Reading an antibody interface on an HPr family protein

The surface our binder covers is mostly helix and loop, with exposed hydrophobic side chains at its center and several charged ones around the rim. It belongs to an HPr family phosphocarrier protein from Robinsoniella. Every structure and every binding effect we will discuss is a prediction, and nothing has been measured.

Here is the target: MMMITMYIQLKSIDAIKEFVDVVSEIDGETELISGRYMIDAKSVIDIYSINLSGPVQLNIRMDHEYNLDRLRKFQVYPDDE

And here is the starting antibody Fv: VH: EVQLVESGGGLVQPGGSLRLSCAASGFAEDEYTTHWVRQAPGKGLEWVGLINTSRNGYIYDPKFQDRATISADNSKNTAYLQMNSLRAEDTAVYYCARVKSPLFRYWGQGTLVTVSS VL: DIQMTQSPSSLSASVGDRVTITCRASRDFSGSKNWYQQKPGKAPKVLIYYAYNLIEGVPSRFSGSGSGTDYTLTISSLQPEDFATYYCLQGNKDQGTFGQGTKVEIK

Backbone model:
């Protein structure tokens, strides 16, 4: 079991729609962390339920290495940039 | 104190339109999402759609996509649901619910819309 | 179109019984994460979020379990105030969908 952690920023409604489409194709559990709450990153209604004004943490749990290139456009590095 | 109040229900003829309001009080003015959910008499809950005010983002159940519009006026802390081309099966209590992340934590008491000739 | 199927649609039970309600998504990799209780004439209230987490103030006799497309709400020892209709809510990439509801009645 492999866990990947990254920070993402969703700046527009188009970005949110594209993000959830990308995540929905990942064969594995995908979570967004909003404060103390975890939500399902594959659920558009849950994504709209959290504060997206700044970066949020994305956790991906999968059994094998997966190509995550499509997520790079959303990725940010909050402690450096 | 936190409160949501729906209004604008009543009797509407088939083919008509409705415009419902969801007035919110006691909430912070930051980003929020309002959902519209309806329930026909004796039936289950049905999600209609949402609006997120900070992104001007909206999502609809596909079966309402072509005749529903959800909007908000932040200066009045109010969300709206407009539906056109109403049919008898649109008869329902219409609820608004506001998210306290990540939950539909706050609900109004609902407003009844009856579509009948 | 994504459908949520709750099983059973209704049930009769006695106080003290163990009750299990199942919510199954018709397809998708995202299962229902939230459970709601509704009493007649009232708006729904949330019991469980993200499959397993009880909302503050919800009695510990309520629990959630499940994975994938199948999720379960369990009431370990039914109490008089638990007679209500229960709904699951699922989101996917396009929309949210409630299950059709499970009415829990006194036997």
């Amino acid at each position: 079991m492999m866990m990947i952690t990254m920070y993402i920023q969703l700046k527009s409604i188009d970005a949110i729609k594209e993000f959830v489409d990308v995540v929905s194709e990942i064969d594995g559990e995908t979570e967004l962390i909003s404060g103390r709450y975890m939500i399902d990153a594959k659920s558009v209604i849950d994504i709209y339920s959290i504060n997206l004004s700044g970066p949020v943490q994305l956790n991906i749990r999968m059994d094998h290495e997966y190509n995550l290139d499509r997520l790079r456009k959303f990725q940010v590095y909050p402690d450096d940039e | 104190e936190v409160q949501l109040v729906e209004s604008g229900g009543g009797l509407v003829q088939p083919g008509g339109s409705l415009r419902l309001s969801c007035a919110a009080s006691g909430f912070a003015e930051d980003e929020y999402t309002t959902h519209w959910v309806r329930q026909a008499p004796g039936k289950g809950l049905e999600w209609v759609g949402l609006i997120n005010t900070s992104r001007n983002g909206y999502i609809y159940d596909p079966k309402f996509q072509d005749r529903a519009t959800i909007s908000a006026d932040n200066s009045k802390n109010t969300a709206y649901l407009q539906m056109n081309s109403l049919r008898a099966e649109d008869t329902a209590v219409y609820y608004c619910a506001r998210v306290k992340s990540p939950l539909f934590r706050y609900w109004g008491q609902g407003t009844l819309v009856t579509v009948s000739s | 179109d994504i459908q949520m199927t709750q099983s059973p649609s209704s049930l009769s039970a006695s106080v003290g019984d163990r009750v299990t309600i199942t919510c199954r998504a018709s397809r998708d990799f995202s299962g229902s994460k939230n459970w709601y209780q509704q009493k007649p004439g009232k708006a729904p209230k949330v019991l469980i979020y993200y499959a397993y987490n009880l909302i503050e103030g919800v009695p510990s006799r309520f629990s959630g379990s499940g994975s994938g497309t199948d999720y379960t709400l369990t009431i370990s020892s039914l109490q008089p105030e638990d007679f209500a209709t229960y709904y699951c809510l699922q989101g996917n990439k396009d929309q949210g969908t409630f299950g059709q509801g499970t009415k829990v009645e006194i036997k």

Numbering runs sequentially along each chain. Binder residues carry a VH or VL label, and the others are the target's. At the outset, I45 lies against VH H35, VH W47, VH L50 and VL L89, while Y48 rests on VH T33, VH L50, VH N52 and VH I59.

We begin with VH R55F plus VL F29L/L89T, whose affinity is estimated to be lower than that of the starting design. In CDR-H2, the phenylalanine finds K11, I16 and L52, where arginine had no steady partner. But the smaller, more polar threonine gives up leucine's hold on I45, and VL position 29 has no steady contact either way. Uncovering I45 may be the cost, though we cannot separate the substitutions.

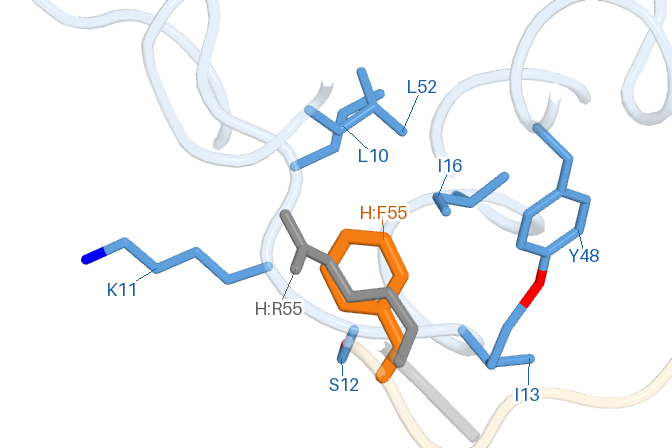
VH R55F near K11, I16 and L52, with the old side chain gray, the new one orange and the target blue. Each close-up shows one of several predicted models, with close polar atoms joined by dashes; the discussion ignores those that don't recur across predictions.

VH P102R with VL F29I/K93R, placed in the starting design, shifts predicted binding very unfavorably. Originally, VH P102 in CDR-H3 lies on Y37, and VL K93 in CDR-L3 forms a salt bridge with D21. The variant has no reliable docked arrangement, so we cannot yet assign blame.

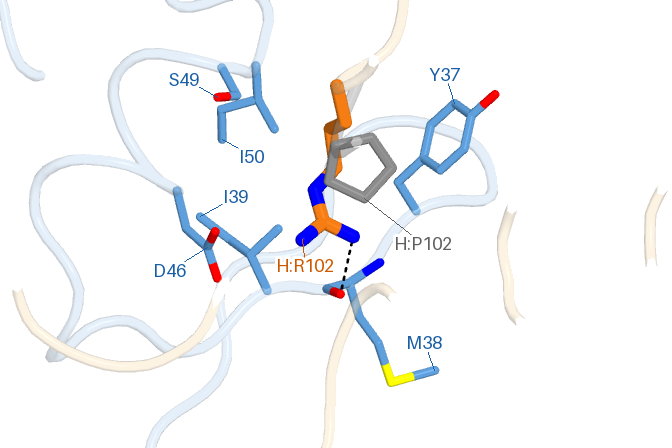
VH P102R with Y37, I39 and S49.

What is modeled next is VH S101N with VL Y50G/G91Y, and it appears to impair binding severely. VH S101 had hydrogen-bonded to the S49 backbone, and VL Y50, in CDR-L2, to E31. Glycine removes that tyrosine's ring, while VL position 91 gains bulk beside K42, S43 and I45. Either could hurt, but the new complex is too uncertain to tell us.

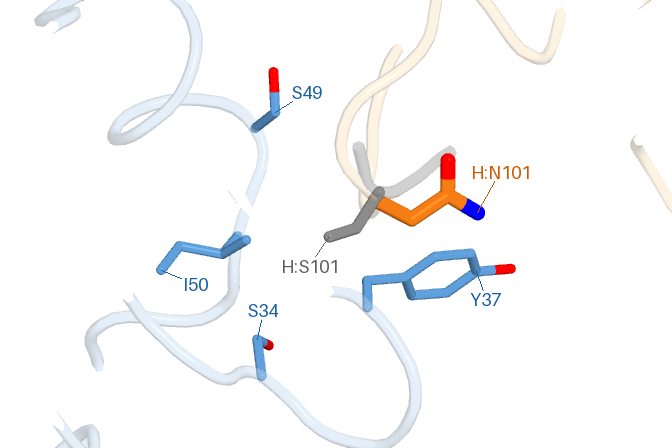
VH S101N with Y37, S49 and I50.

For VL N34Y, binding probably deteriorates. This CDR-L1 asparagine only grazes D46, whereas tyrosine lies against it and adds a hydrogen bond. Meanwhile VH P102 leaves Y37, so the larger ring may win its local bond by disturbing CDR-H3.

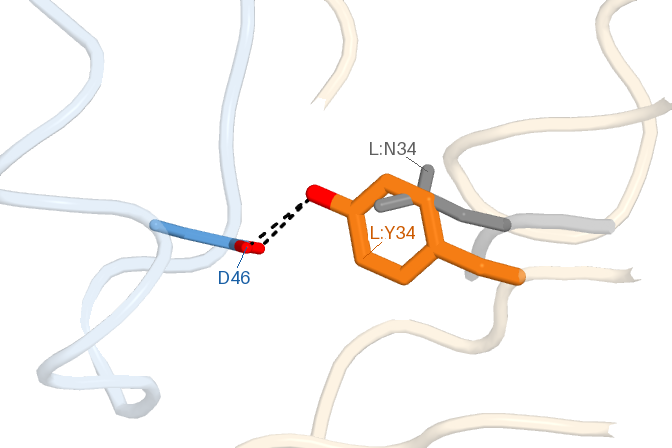
VL N34Y beside D46.

All told, VH I59L with VL N34G/G96P is predicted to bind much more weakly. The isoleucine had covered V44 and Y48, while the two VL positions only brushed D46 and I45. Glycine and proline change backbone freedom, which might matter, but no dependable placement emerges to show it.

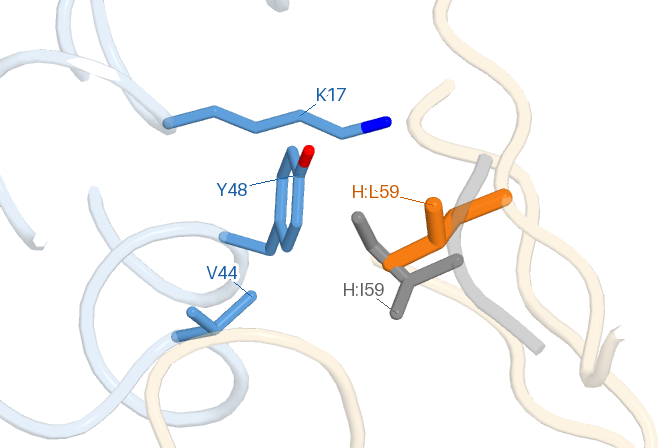
VH I59L with K17, V44 and Y48.

With VH S54Q, affinity is estimated to be far higher than that of the starting design. Serine has no steady contact from this CDR-H2 position. The longer glutamine hydrogen-bonds to N51 and the L52 backbone and lies against L52, while neighboring VH R55 now engages L10, K11 and S12. Polar reach seems to suit these exposed edges. We carry this forward as the best design so far.

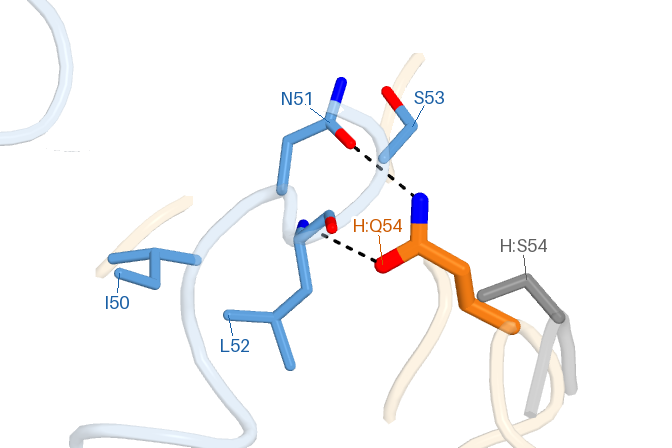
VH S54Q with N51 and L52.

VL Y49F/Y50L/L89Y, added to that design, moves predicted binding sharply downward. Framework residue VL Y49 had rested on Y37, VL Y50 had bonded to E31, and VL L89 had covered I45. Leucine cannot make the E31 bond, and tyrosine may crowd I45, but without a trustworthy complex these remain guesses.

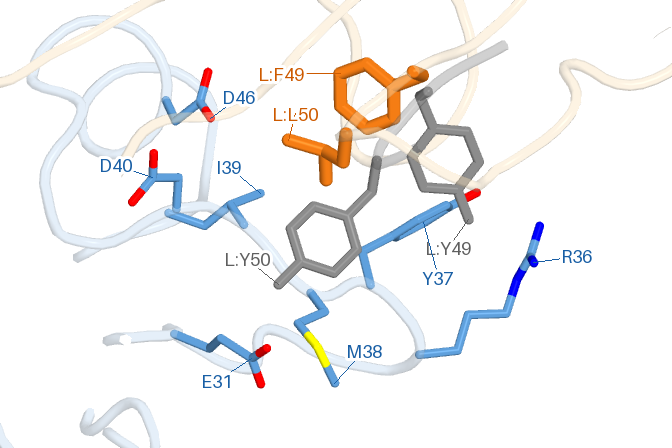
VL Y50L and VL Y49F, laid onto the earlier design's pose, with E31, Y37, M38 and I39.

Now we model VH P102S, and it appears to weaken binding greatly. Proline sits against Y37 and I39, whereas serine merely skims S49, and the VH Q54 contacts disappear as well. Proline plausibly supplies both a nonpolar surface and a constrained loop shape.

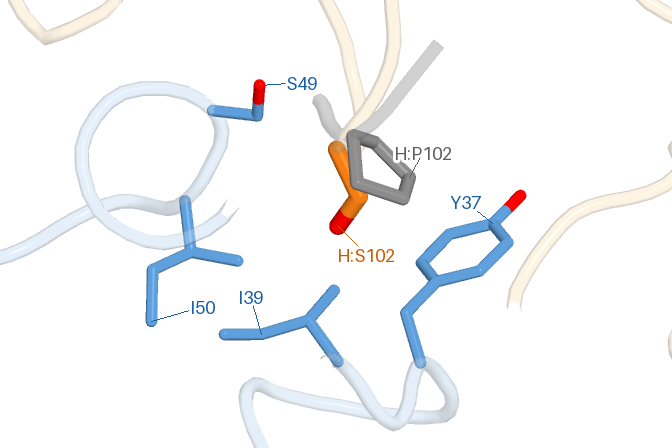
VH P102S with Y37, I39 and S49.

For VH P102R alone, binding probably deteriorates badly. A long, charged side chain replaces the compact ring on Y37 and I39, and no convincing placement results. With both serine and arginine faring poorly, the case for proline grows.

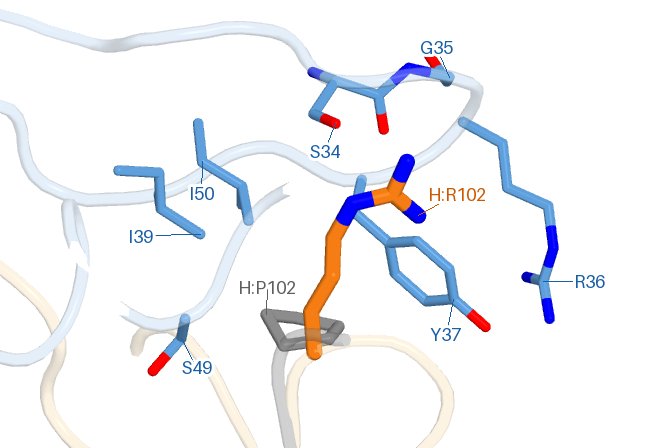
VH P102R, laid onto the earlier design's pose, with Y37, I39 and S49.

The VL K93R variant is expected to bind far more weakly. Lysine lies along V20, D21 and S24, pairs with the D21 charge and bonds backbone to backbone with K42. Arginine keeps the charge, yet its complex is unresolved, perhaps because its broader tip fits poorly. So this substitution and VH P102R each suffice to spoil the prediction, and our second step contained both.

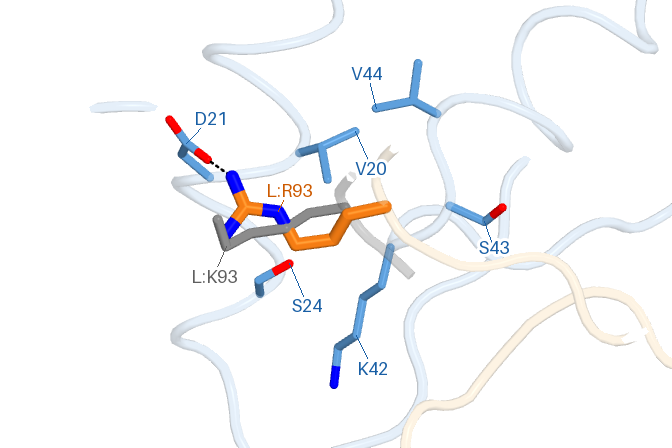
VL K93R with V20, D21, S24 and K42.

For VL S30G, estimated affinity falls far below that of the best design so far. Both residues only brush D40 from CDR-L1, so local contacts do not explain it. The distant VH Q54 contacts vanish, and added loop flexibility is one possible cause.

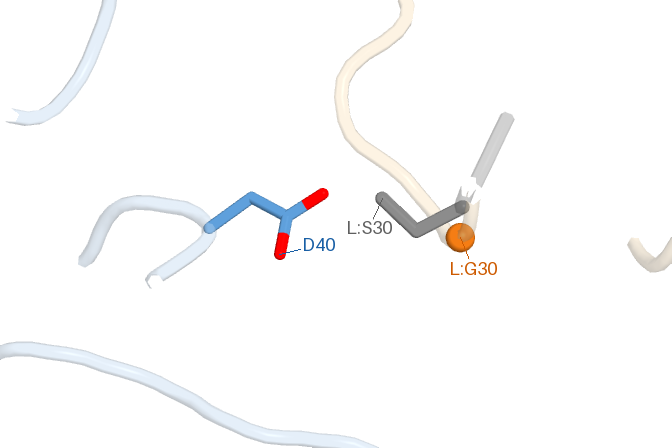
VL S30G beside D40.

Placing VL Y50R in the best design so far shifts modeled binding very unfavorably. Arginine turns the E31 hydrogen bond into a salt bridge and still touches M38, but it loses I39, and the VH Q54 contacts go again. Charge pairing apparently cannot replace the aromatic ring here.

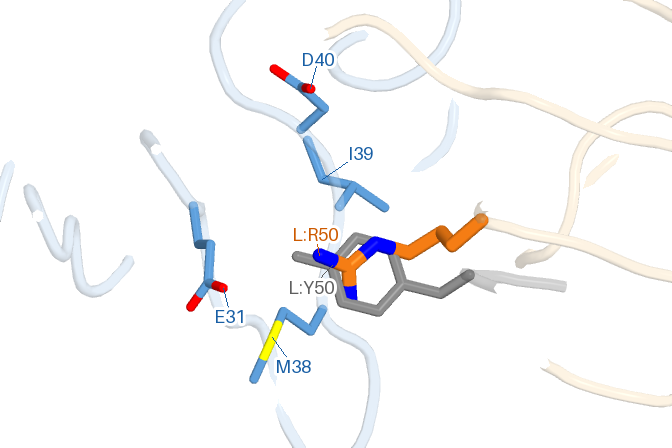
VL Y50R with E31, M38 and I39.

What we model next is VH G57E with VL S30R/S32G, and it appears to enhance binding. Where glycine hardly reached I13 and Y48, the CDR-H2 glutamate lies against both, hydrogen-bonding to the I13 backbone and to Y48. VL R30 moves from serine's glancing contact with D40 to a salt bridge with D27 and a bond to the S24 backbone. VL G32 bonds to D40 through its backbone, where serine had no steady contact.

Any of these may contribute, and none is tested alone. Notice that the VH Q54 contacts are lost here too, so their loss need not mean weaker predicted binding. All three substitutions join VH S54Q in the best design so far.

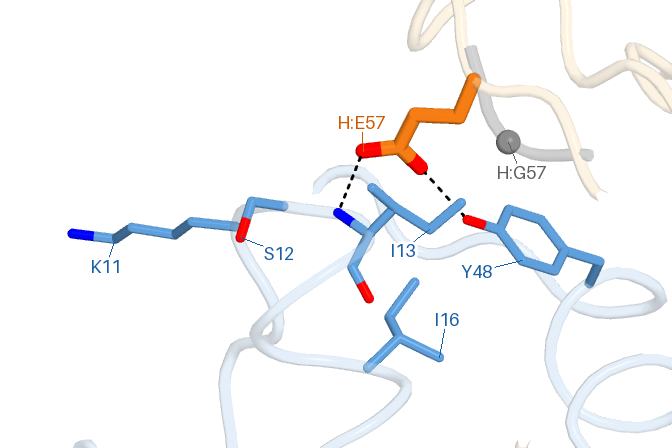
VH G57E with I13 and Y48.

For VH V99F, binding probably deteriorates a great deal. Valine rests on S49, and phenylalanine extends to I50 as well. However, VH S101 loses its bond to the S49 backbone, VH L103 leaves D46, and VL K33 loses a salt bridge with D40. The ring may be too large for this part of CDR-H3.

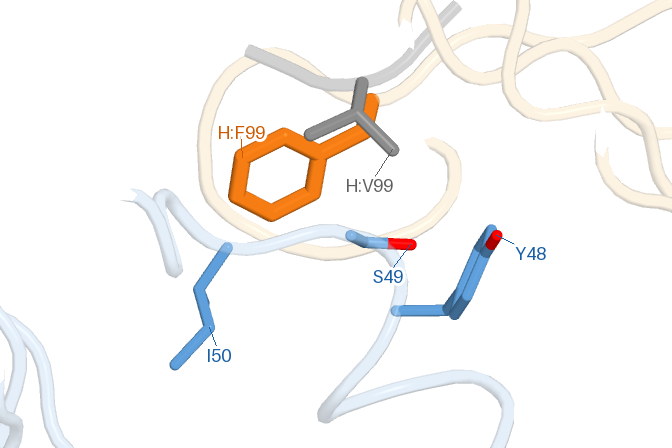
VH V99F with S49 and I50.

All told, VL G91V is predicted to bind much more weakly. Glycine lies just within reach of K42 and S43, and valine adds contact with I45. But VH H35 comes off I45, VH P102 comes off Y37, and the bond from VH S101 to S49 breaks. A side chain here seems to displace established contacts, which would also fit the earlier variant containing tyrosine.

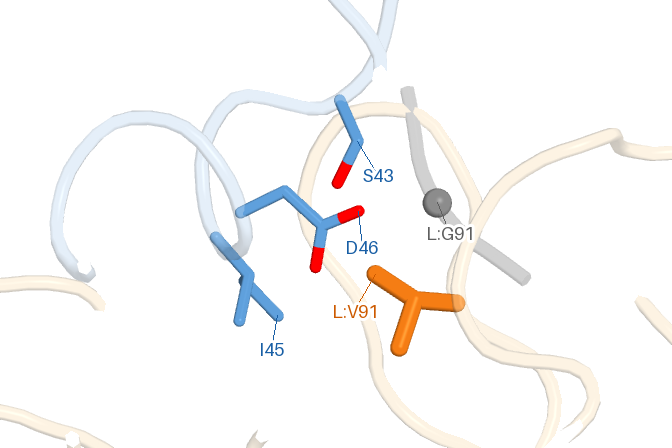
VL G91V with S43, I45 and D46.

The best design overall therefore carries VH S54Q/G57E and VL S30R/S32G. Its interface is modeled with confidence, and it is predicted to bind far better than the start.

Its sequence is: VH: EVQLVESGGGLVQPGGSLRLSCAASGFAEDEYTTHWVRQAPGKGLEWVGLINTQRNEYIYDPKFQDRATISADNSKNTAYLQMNSLRAEDTAVYYCARVKSPLFRYWGQGTLVTVSS VL: DIQMTQSPSSLSASVGDRVTITCRASRDFRGGKNWYQQKPGKAPKVLIYYAYNLIEGVPSRFSGSGSGTDYTLTISSLQPEDFATYYCLQGNKDQGTFGQGTKVEIK

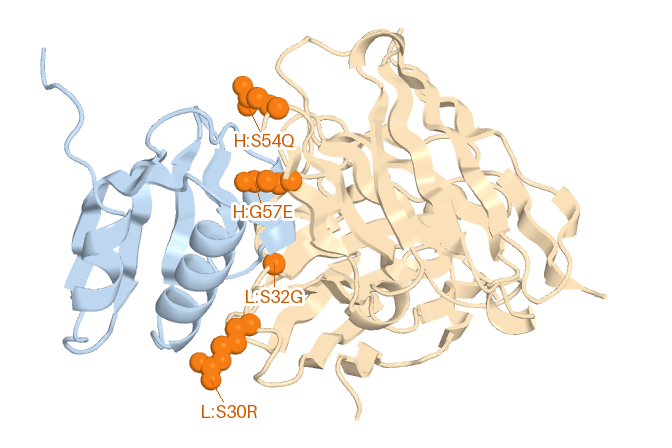
The final complex, with the target pale blue, the binder pale orange and side chains that differ from the start as orange spheres.

So what does this target want? The predictions favor keeping the cover on I45 and Y48, supplied by VH H35, VH W47, VH L50, VH N52, VH I59 and VL L89. Near that center they favor restraint in size, with valine at VH 99, glycine at VL 91 and asparagine at VL 34. They also favor proline at VH 102 against Y37, tyrosine at VL 50 by E31 and M38, and lysine at VL 93 along V20 and D21.

The predicted gains come at the rim, from long polar side chains: glutamine at VH 54, and, as a package, glutamate at VH 57 toward I13 and Y48, arginine at VL 30 toward D27, and glycine at VL 32 by D40. The models argue against extra bulk in the center, glycine at VL 30, and assuming that a matching charge makes a safe replacement. A new contact has to be weighed against whatever it dislodges.